Shaping a minibinder for ribonuclease VapC

A phenylalanine sits on a helix of the target, ribonuclease VapC from Bacteria candidate phyla, in a site that mixes hydrophobic side chains with arginines and acidic residues. The binder is a 64-residue minibinder. All structures and binding outcomes described here come from computation, not measurement.

Target sequence: MTRVVVDASVAVKWFVPEELSPEARMFLAAEYELLAPDLLWAELGNALWKKHRRRELDPRTARRLLRDFSRIRIEYHASERWTETALDLAIRHGVTVYDGLYLALATGSGCRLVTADRRLHEACRKGPLRHLVDWVREIP

Starting binder sequence: MKKRPSRNMLDFFRIIVSNFIEENGGKVSFEELDKFLNTEYPKAYKIIKKYFKSKDDLFRFLLR

Predicted starting complex, target first:
């Protein structure tokens, strides 16, 4: 059983068909235990709101999708407990504090962050965080 | 020998099947479910099928 931190880029793909959705759905399998900061909820809501603004979702569908996400079991961690570490990581590695929350949780939990966010993966790929962050594609 | 699928995998399939049934007027055949899942979720569907003796057993379990 493998513990992984997931971010909104992965979770949104479970129920919203996009590039890499089949790869993201494999993290629902029995060998994975999913962790996230509770910030994940706000980020999911924002992702759905952006799709609605682009006329890709009506309000009823957006609300249904948020309910669907809530039925997936994720071990949530209070973001406030990780904010100082997240700020340190953001300053040191040139990522946002929000990205830093996921990175801080992964570090503190002794596991990796899986992302489908190209910006975040590229920001970490060539530095000391390269072993902390996995691209969602190609489950090992 | 085979373990149950994860709670998350089962819940995912219950959600997408329930949504599909609702979108199709509340009534679909097992043939329509099979086609839907093979078309839209081929990799995940292949995995969950391994835990059941037949597709009919899977569908009955998901619809409980």
């Amino acid at each position: 059983m493998t513990r992984v931190v997931v971010d909104a880029s992965v979770a949104v793909k479970w129920f919203v068909p996009e590039e890499l959705s089949p790869e993201a759905r494999m993290f629902l399998a029995a060998e994975y235990e999913l962790l996230a900061p509770d910030l994940l909820w706000a980020e999911l809501g924002n992702a759905l709101w952006k799709k609605h603004r682009r006329r890709e979702l009506d309000p009823r569908t957006a609300r249904r999708l948020l309910r669907d996400f809530s039925r997936i079991r994720i071990e949530y961690h209070a973001s406030e407990r990780w904010t100082e570490t997240a700020l340190d990581l953001a300053i040191r590695h040139g990522v946002t504090v929000y990205d830093g929350l996921y990175l801080a949780l992964a570090t503190g939990s002794g596991c990796r962050l899986v992302t489908a966010d190209r910006r975040l993966h590229e920001a970490c790929r060539k530095g000391p965080l390269r072993h902390l962050v996995d691209w969602v594609r190609e489950i090992p | 020998m085979k373990k149950r699928p994860s709670r998350n995998m089962l819940d995912f399939f219950r959600i997408i099947v329930s949504n599909f049934i609702e979108e199709n007027g509340g009534k679909v055949s097992f043939e329509e479910l099979d086609k839907f899942l093979n078309t839209e979720y081929p990799k995940a569907y292949k995995i969950i099928k391994k835990y059941f003796k037949s597709k009919d057993d899977l569908f009955r379990f998901l619809l409980r």

The binder's first helix lies across target F15 and L28, and its third helix meets target M26. Every mutant carries substitutions in the binder and is made from, and compared with, the best design so far.

What happens with N19A, which replaces a first-helix asparagine that rests against target R64 and hydrogen-bonds to target D68? The mutant is expected to be a weaker binder and is set aside. Alanine makes no hydrogen bond and only grazes R64, so it may be too small and nonpolar for this charged patch.

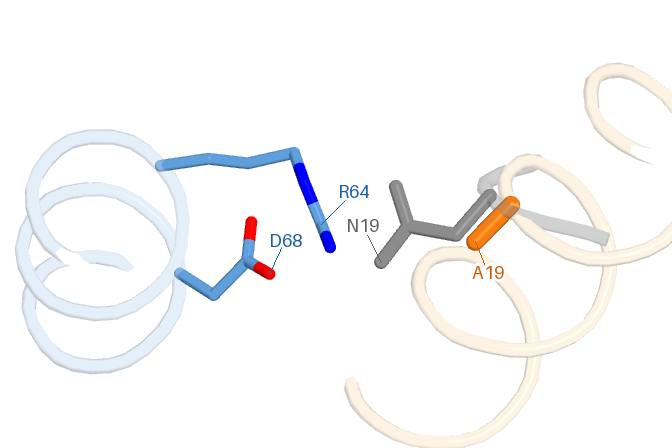
N19A beside target R64 and D68, with the old side chain in gray, the new one in orange and target residues in blue. Dashes in these pictures mark polar contacts in a single prediction; the description keeps to bonds found in a majority of the models.

Binder I16, in the first helix, leans on target F15, so what does I16V do? The prediction is essentially unchanged, and the starting design stays. Valine still reaches the ring, which suggests that isoleucine's extra carbon adds little.

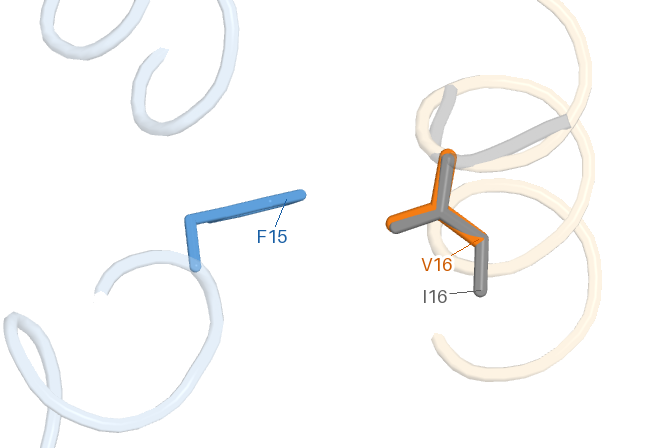
I16V next to target F15.

How does N19T fare, again replacing the asparagine that contacts target R64 and D68? It is about level by the score and is not kept. Like alanine, threonine lacks the bond to D68 and only brushes R64, so the contacts do not explain why the two differ. That hydrogen bond appears dispensable.

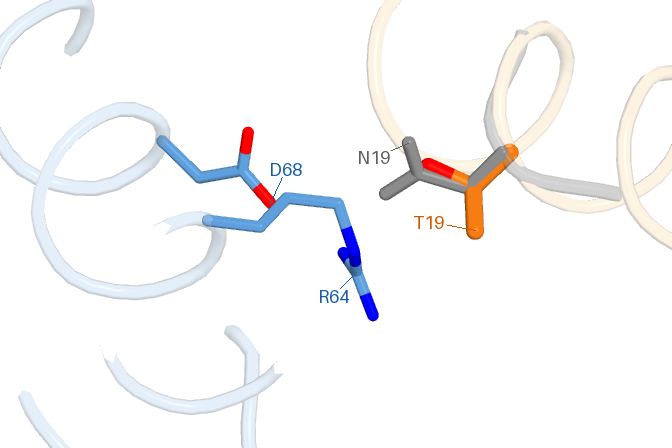
N19T with target R64 and D68.

What follows from D11N, where the first-helix aspartate makes only glancing contact with target R71? The result is a predicted loss, and the aspartate stays. The new amide hydrogen-bonds to the backbone of R71, which leaves the loss unexplained: an added bond does not guarantee a gain.

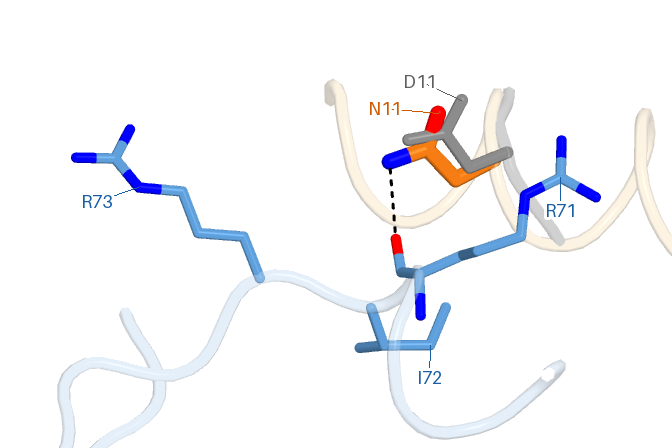
D11N with target R71, I72 and R73.

What if I15V, N19G and Y41H come together, when binder I15 lies against target F15, D68 and R71, binder N19 meets target R64 and D68, and binder Y41, in a loop, rests on target R25? This mutant is far inferior by the score and is dropped. It cannot be placed reliably on the target. Glycine may loosen the helix while the smaller side chains give up packing, but the effects cannot be separated.

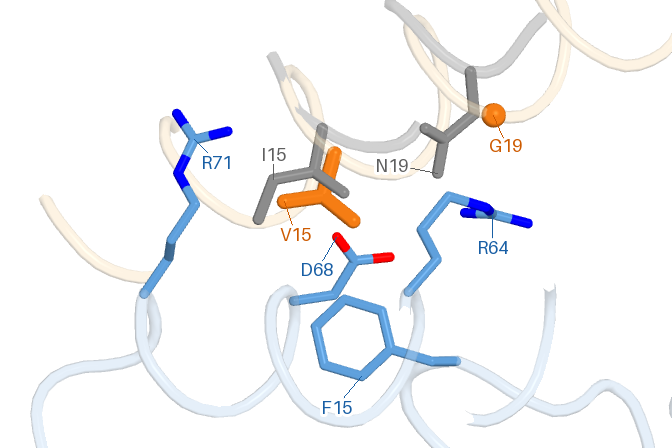
I15V and N19G with target F15, R64, D68 and R71.

Binder S6, in a loop, bonds to the backbone of target L28 and touches target A30, while binder M9 covers target L28 and A29 and binder Y41 meets target R25. What do S6I, M9F and Y41Q do? They bring a large predicted loss and are discarded. No dependable binding arrangement emerges. Losing the serine hydroxyl, crowding position 9 or removing the tyrosine ring could each contribute.

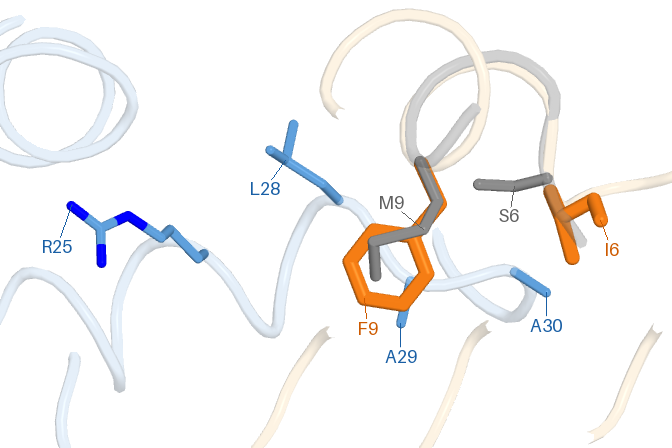
M9F and S6I with target R25, L28, A29 and A30.

What is the effect of N8D, at a first-helix asparagine that nestles against target L28, I72 and R73 and hydrogen-bonds to the R73 backbone? The mutant is expected to be a much weaker binder, so N8 stays. Its position on the target becomes uncertain. Aspartate has nearly the same shape but cannot donate a side-chain hydrogen bond, and its charge is probably costly to bury beside hydrophobic residues.

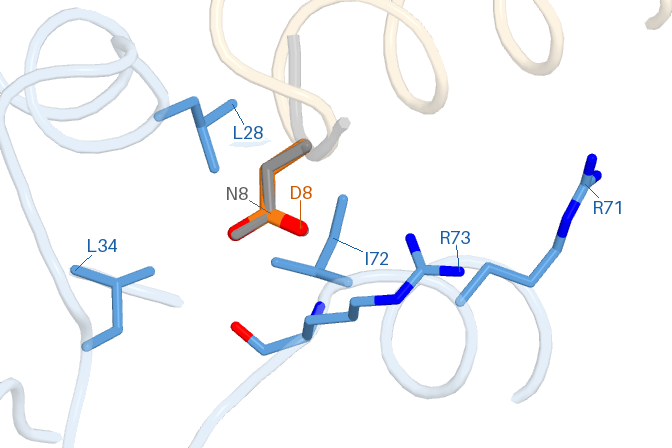
N8D laid onto the earlier design's pose, with target L28, L34, R71, I72 and R73.

How does M9L perform, replacing the first-helix methionine that lies over target L28 and A29? It gives a predicted gain and becomes the best design so far. Leucine keeps the packing with L28, though not with A29 in this model, and its backbone now hydrogen-bonds to that of L28. The shorter, less flexible side chain may let the two main chains settle closer together.

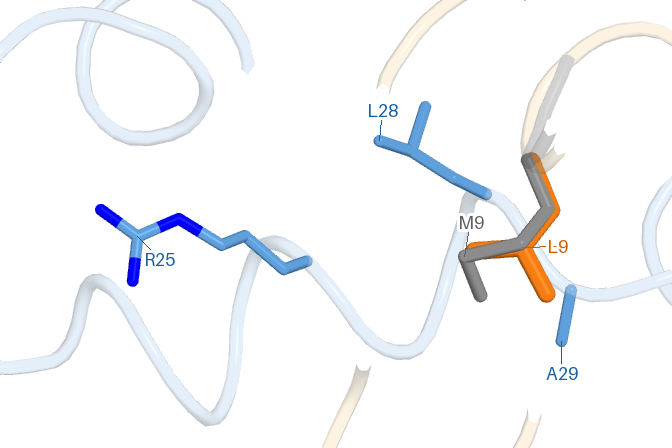
M9L with target R25, L28 and A29.

Along the binder's first helix, I16 touches target F15, N19 contacts target R64 and D68, and E23 scarcely reaches R64. What comes of I16V, N19D and E23D? The mutant is superior by the score, and all three substitutions carry forward. Binder V16 still meets F15, while binder D19, D23 and the unchanged E22 form salt bridges with R64. This acidic cluster plausibly outweighs both the repulsion between D19 and target D68 and the loss of binder L9's packing against target L28. Since I16V alone is neutral, the aspartates are the likelier source of the gain.

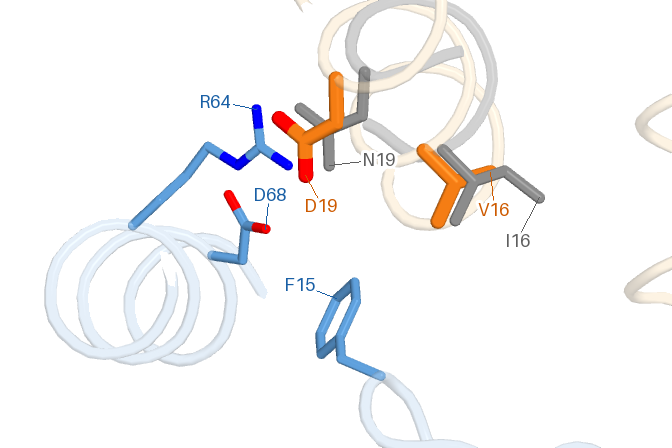
N19D and I16V with target F15, R64 and D68.

What about D11N, I15T and A44V, where binder D11 grazes target R71, binder I15 sits against target F15, D68 and R71, and binder A44, in the third helix, just reaches target M26? The mutant is expected to be a stronger binder and takes over as the best design so far. Binder N11 bonds to the R71 backbone, T15 keeps the isoleucine's partners, V44 presses against target R25, and L9 regains its packing with target L28. Threonine may suit its partly charged surroundings, and valine may fill a gap. D11N alone is unfavorable in the starting design, so either its companions outweigh it or its effect depends on context.

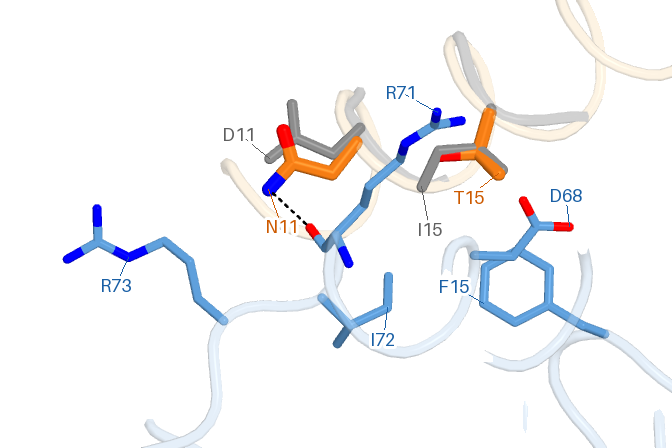
I15T and D11N with target F15, D68, R71, I72 and R73.

With binder V44 resting on target R25, what does V44Y do? It is inferior by the score, and valine remains. Tyrosine contacts target R25 and M26 and hydrogen-bonds to the backbones of target P22 and M26. However, binder I47 comes away from target M26 and A29, and binder L9 stops packing against target L28. The large ring seems to make its contacts at the expense of others.

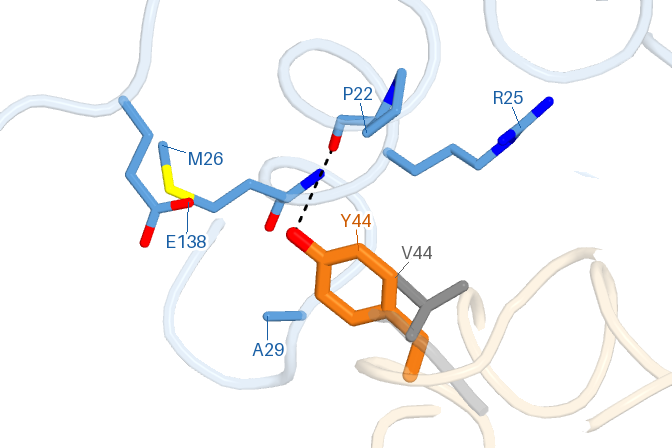
V44Y with target P22, R25, M26, A29 and E138.

Binder K3, in a loop, has no lasting target contact, binder T15 meets target F15, D68 and R71, and binder E22 pairs with target R64. How do K3I, T15D and E22K fare? The predicted loss is large, and none is kept. The binder shifts, with I3 reaching target M26 and A30, and S6 and R7 making new hydrogen bonds with target A29 and E31. Meanwhile binder D15 retains only R71, K22 leaves R64, and N8 and L9 lose contacts with target L28. Placing an acid near D68 and a base near R64 may drive the move, though neither is tested alone.

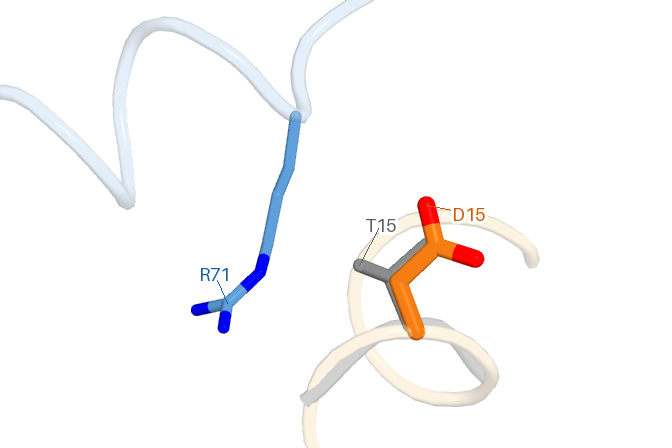
T15D with target R71, the old binder laid onto the new pose.

What results from R4L, F12L and E22D, given that binder loop residue R4 skims target E31, binder F12 in the first helix spans target F15, R25 and L28, and binder E22 pairs with target R64? A weaker binder is expected, so the mutant is left behind. Binder L12 holds F15 and L28 but misses R25, L4 and D22 find no steady partner, and L9 loses its packing with L28. New contacts from binder N11 to target R71 and binder E40 to target R25 apparently do not compensate. The shorter reach at positions 12 and 22 is a plausible cause.

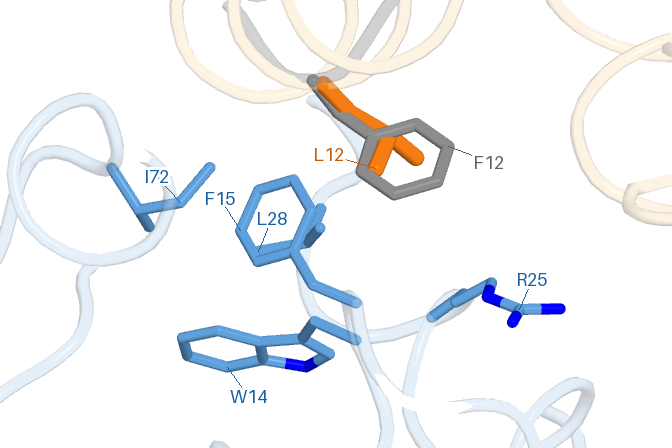
F12L with target W14, F15, R25, L28 and I72.

Binder T15 touches target F15, D68 and R71, binder D19 forms a salt bridge with target R64, and binder K43 in the third helix forms one with target E138. What happens with T15Y, D19Y and K43L? The mutant is much inferior by the score and is rejected. Its modelled placement is too uncertain to read contacts from. Neither salt bridge is possible with the new side chains, and tyrosines a turn apart may overcrowd the helix face.

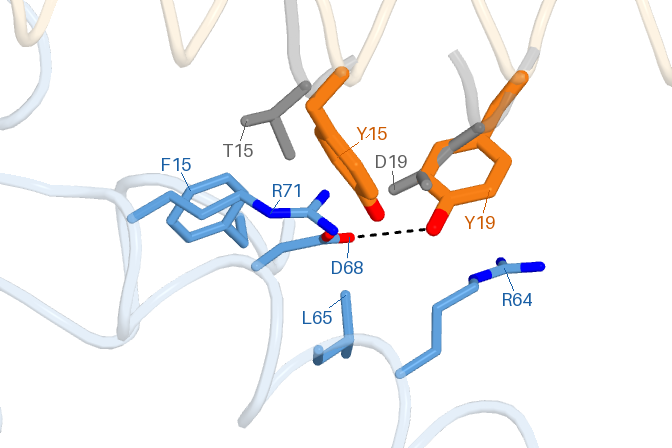
T15Y and D19Y with target F15, R64, L65, D68 and R71.

What do R7P, Y41R and I47M do, when binder R7 lies against the like-charged target R73, binder Y41 against target R25, and binder I47 against target M26 and A29? They produce a large predicted loss and are not adopted. No trustworthy complex is obtained. Proline could distort the start of the first helix and arginine could be repelled by R25, while methionine's share is unknown.

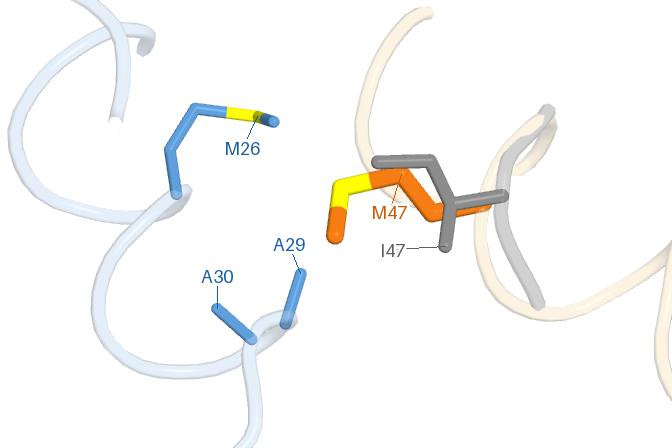
I47M laid onto the earlier design's pose, with target M26, A29 and A30.

How do D19Y, E40Q and I47V turn out, where binder D19 pairs with target R64, binder E40 in the second helix brushes target R25, and binder I47 covers target M26 and A29? The mutant is expected to bind more weakly, and the best design so far stands. Binder Y19 still touches R64, but the salt bridges from positions 19, 22 and 23 all disappear. Binder Q40 stays marginal and V47 keeps only M26. Fresh packing by binder S6, K43 and V44, against target A30, P22 and M26 respectively, probably cannot repay those losses.

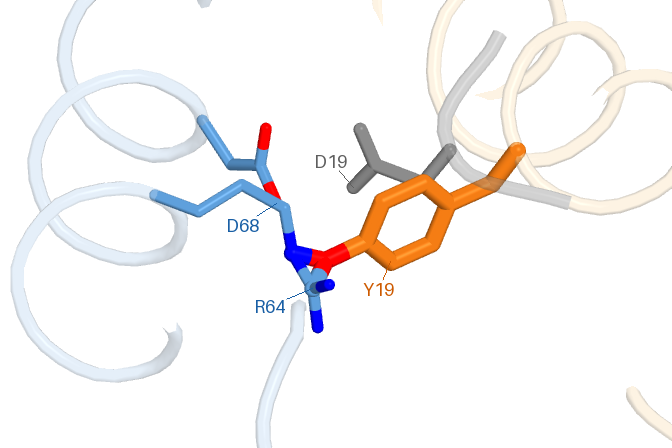
D19Y with target R64 and D68.

Binder R4 skims target E31, binder L9 bonds to the target L28 backbone and covers L28 and A29, and binder F12 spans target F15, R25 and L28. What follows from R4L, L9I and F12P? A far weaker binder is predicted, and the substitutions are dropped. The mutant has no reliable position on the target. Proline removes the aromatic ring and likely kinks the helix, although isoleucine's branching near the backbone could also matter.

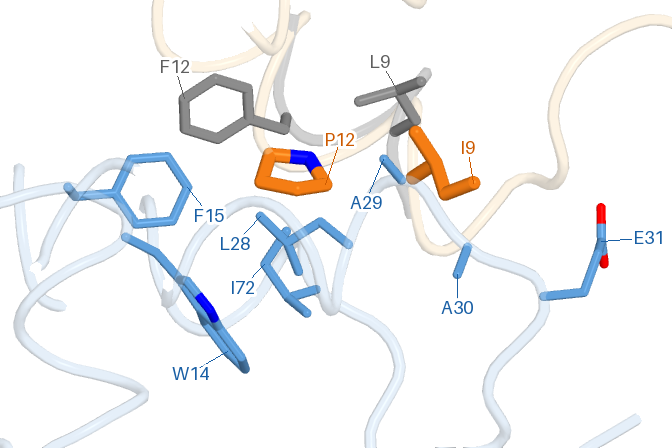
F12P and L9I laid onto the earlier design's pose, with target W14, F15, L28, A29, A30, E31 and I72.

The best design overall carries M9L, D11N, I15T, I16V, N19D, E23D and A44V. It is far superior to the start by the score, and its interface is predicted with confidence.

Final binder sequence: MKKRPSRNLLNFFRTVVSDFIEDNGGKVSFEELDKFLNTEYPKVYKIIKKYFKSKDDLFRFLLR

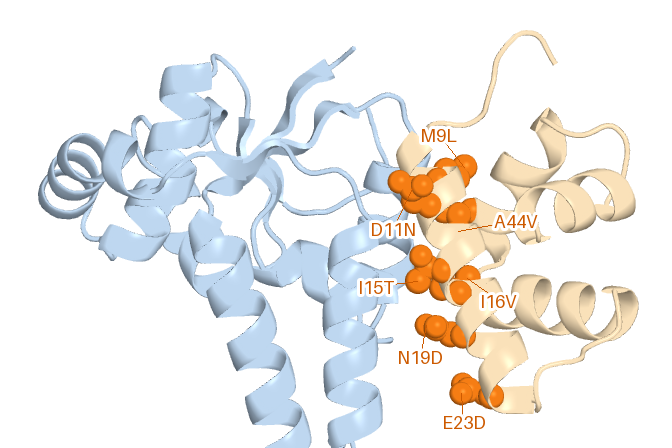
The whole final complex, with the target in pale blue, the binder in pale orange and side chains that differ from the start as orange spheres.

The predictions favor a binder whose first helix carries most of the interface. The clearest preferences, each isolated by a single substitution, are asparagine over aspartate at position 8, bonding to the target R73 backbone, and leucine over methionine at 9, beside target L28. Combined substitutions support, less directly, an aromatic ring at 12 and compact, uncharged side chains at 15 and 16 around target F15, with acids at 19, 22 and 23 around target R64. Asparagine at 11 reaches the target R71 backbone but has no demonstrated benefit of its own.

Beyond that helix, the favored design sets binder Y41 and V44 against target R25, binder I47 against target M26 and A29, and binder K43 opposite target E138. The predictions disfavor a negative charge at 8 and a bulky tyrosine at 44. With less certainty, since these come in combinations, they also argue against proline or glycine in the first helix, an acid or large ring at 15, replacing Y41, and breaking up the acidic cluster around target R64.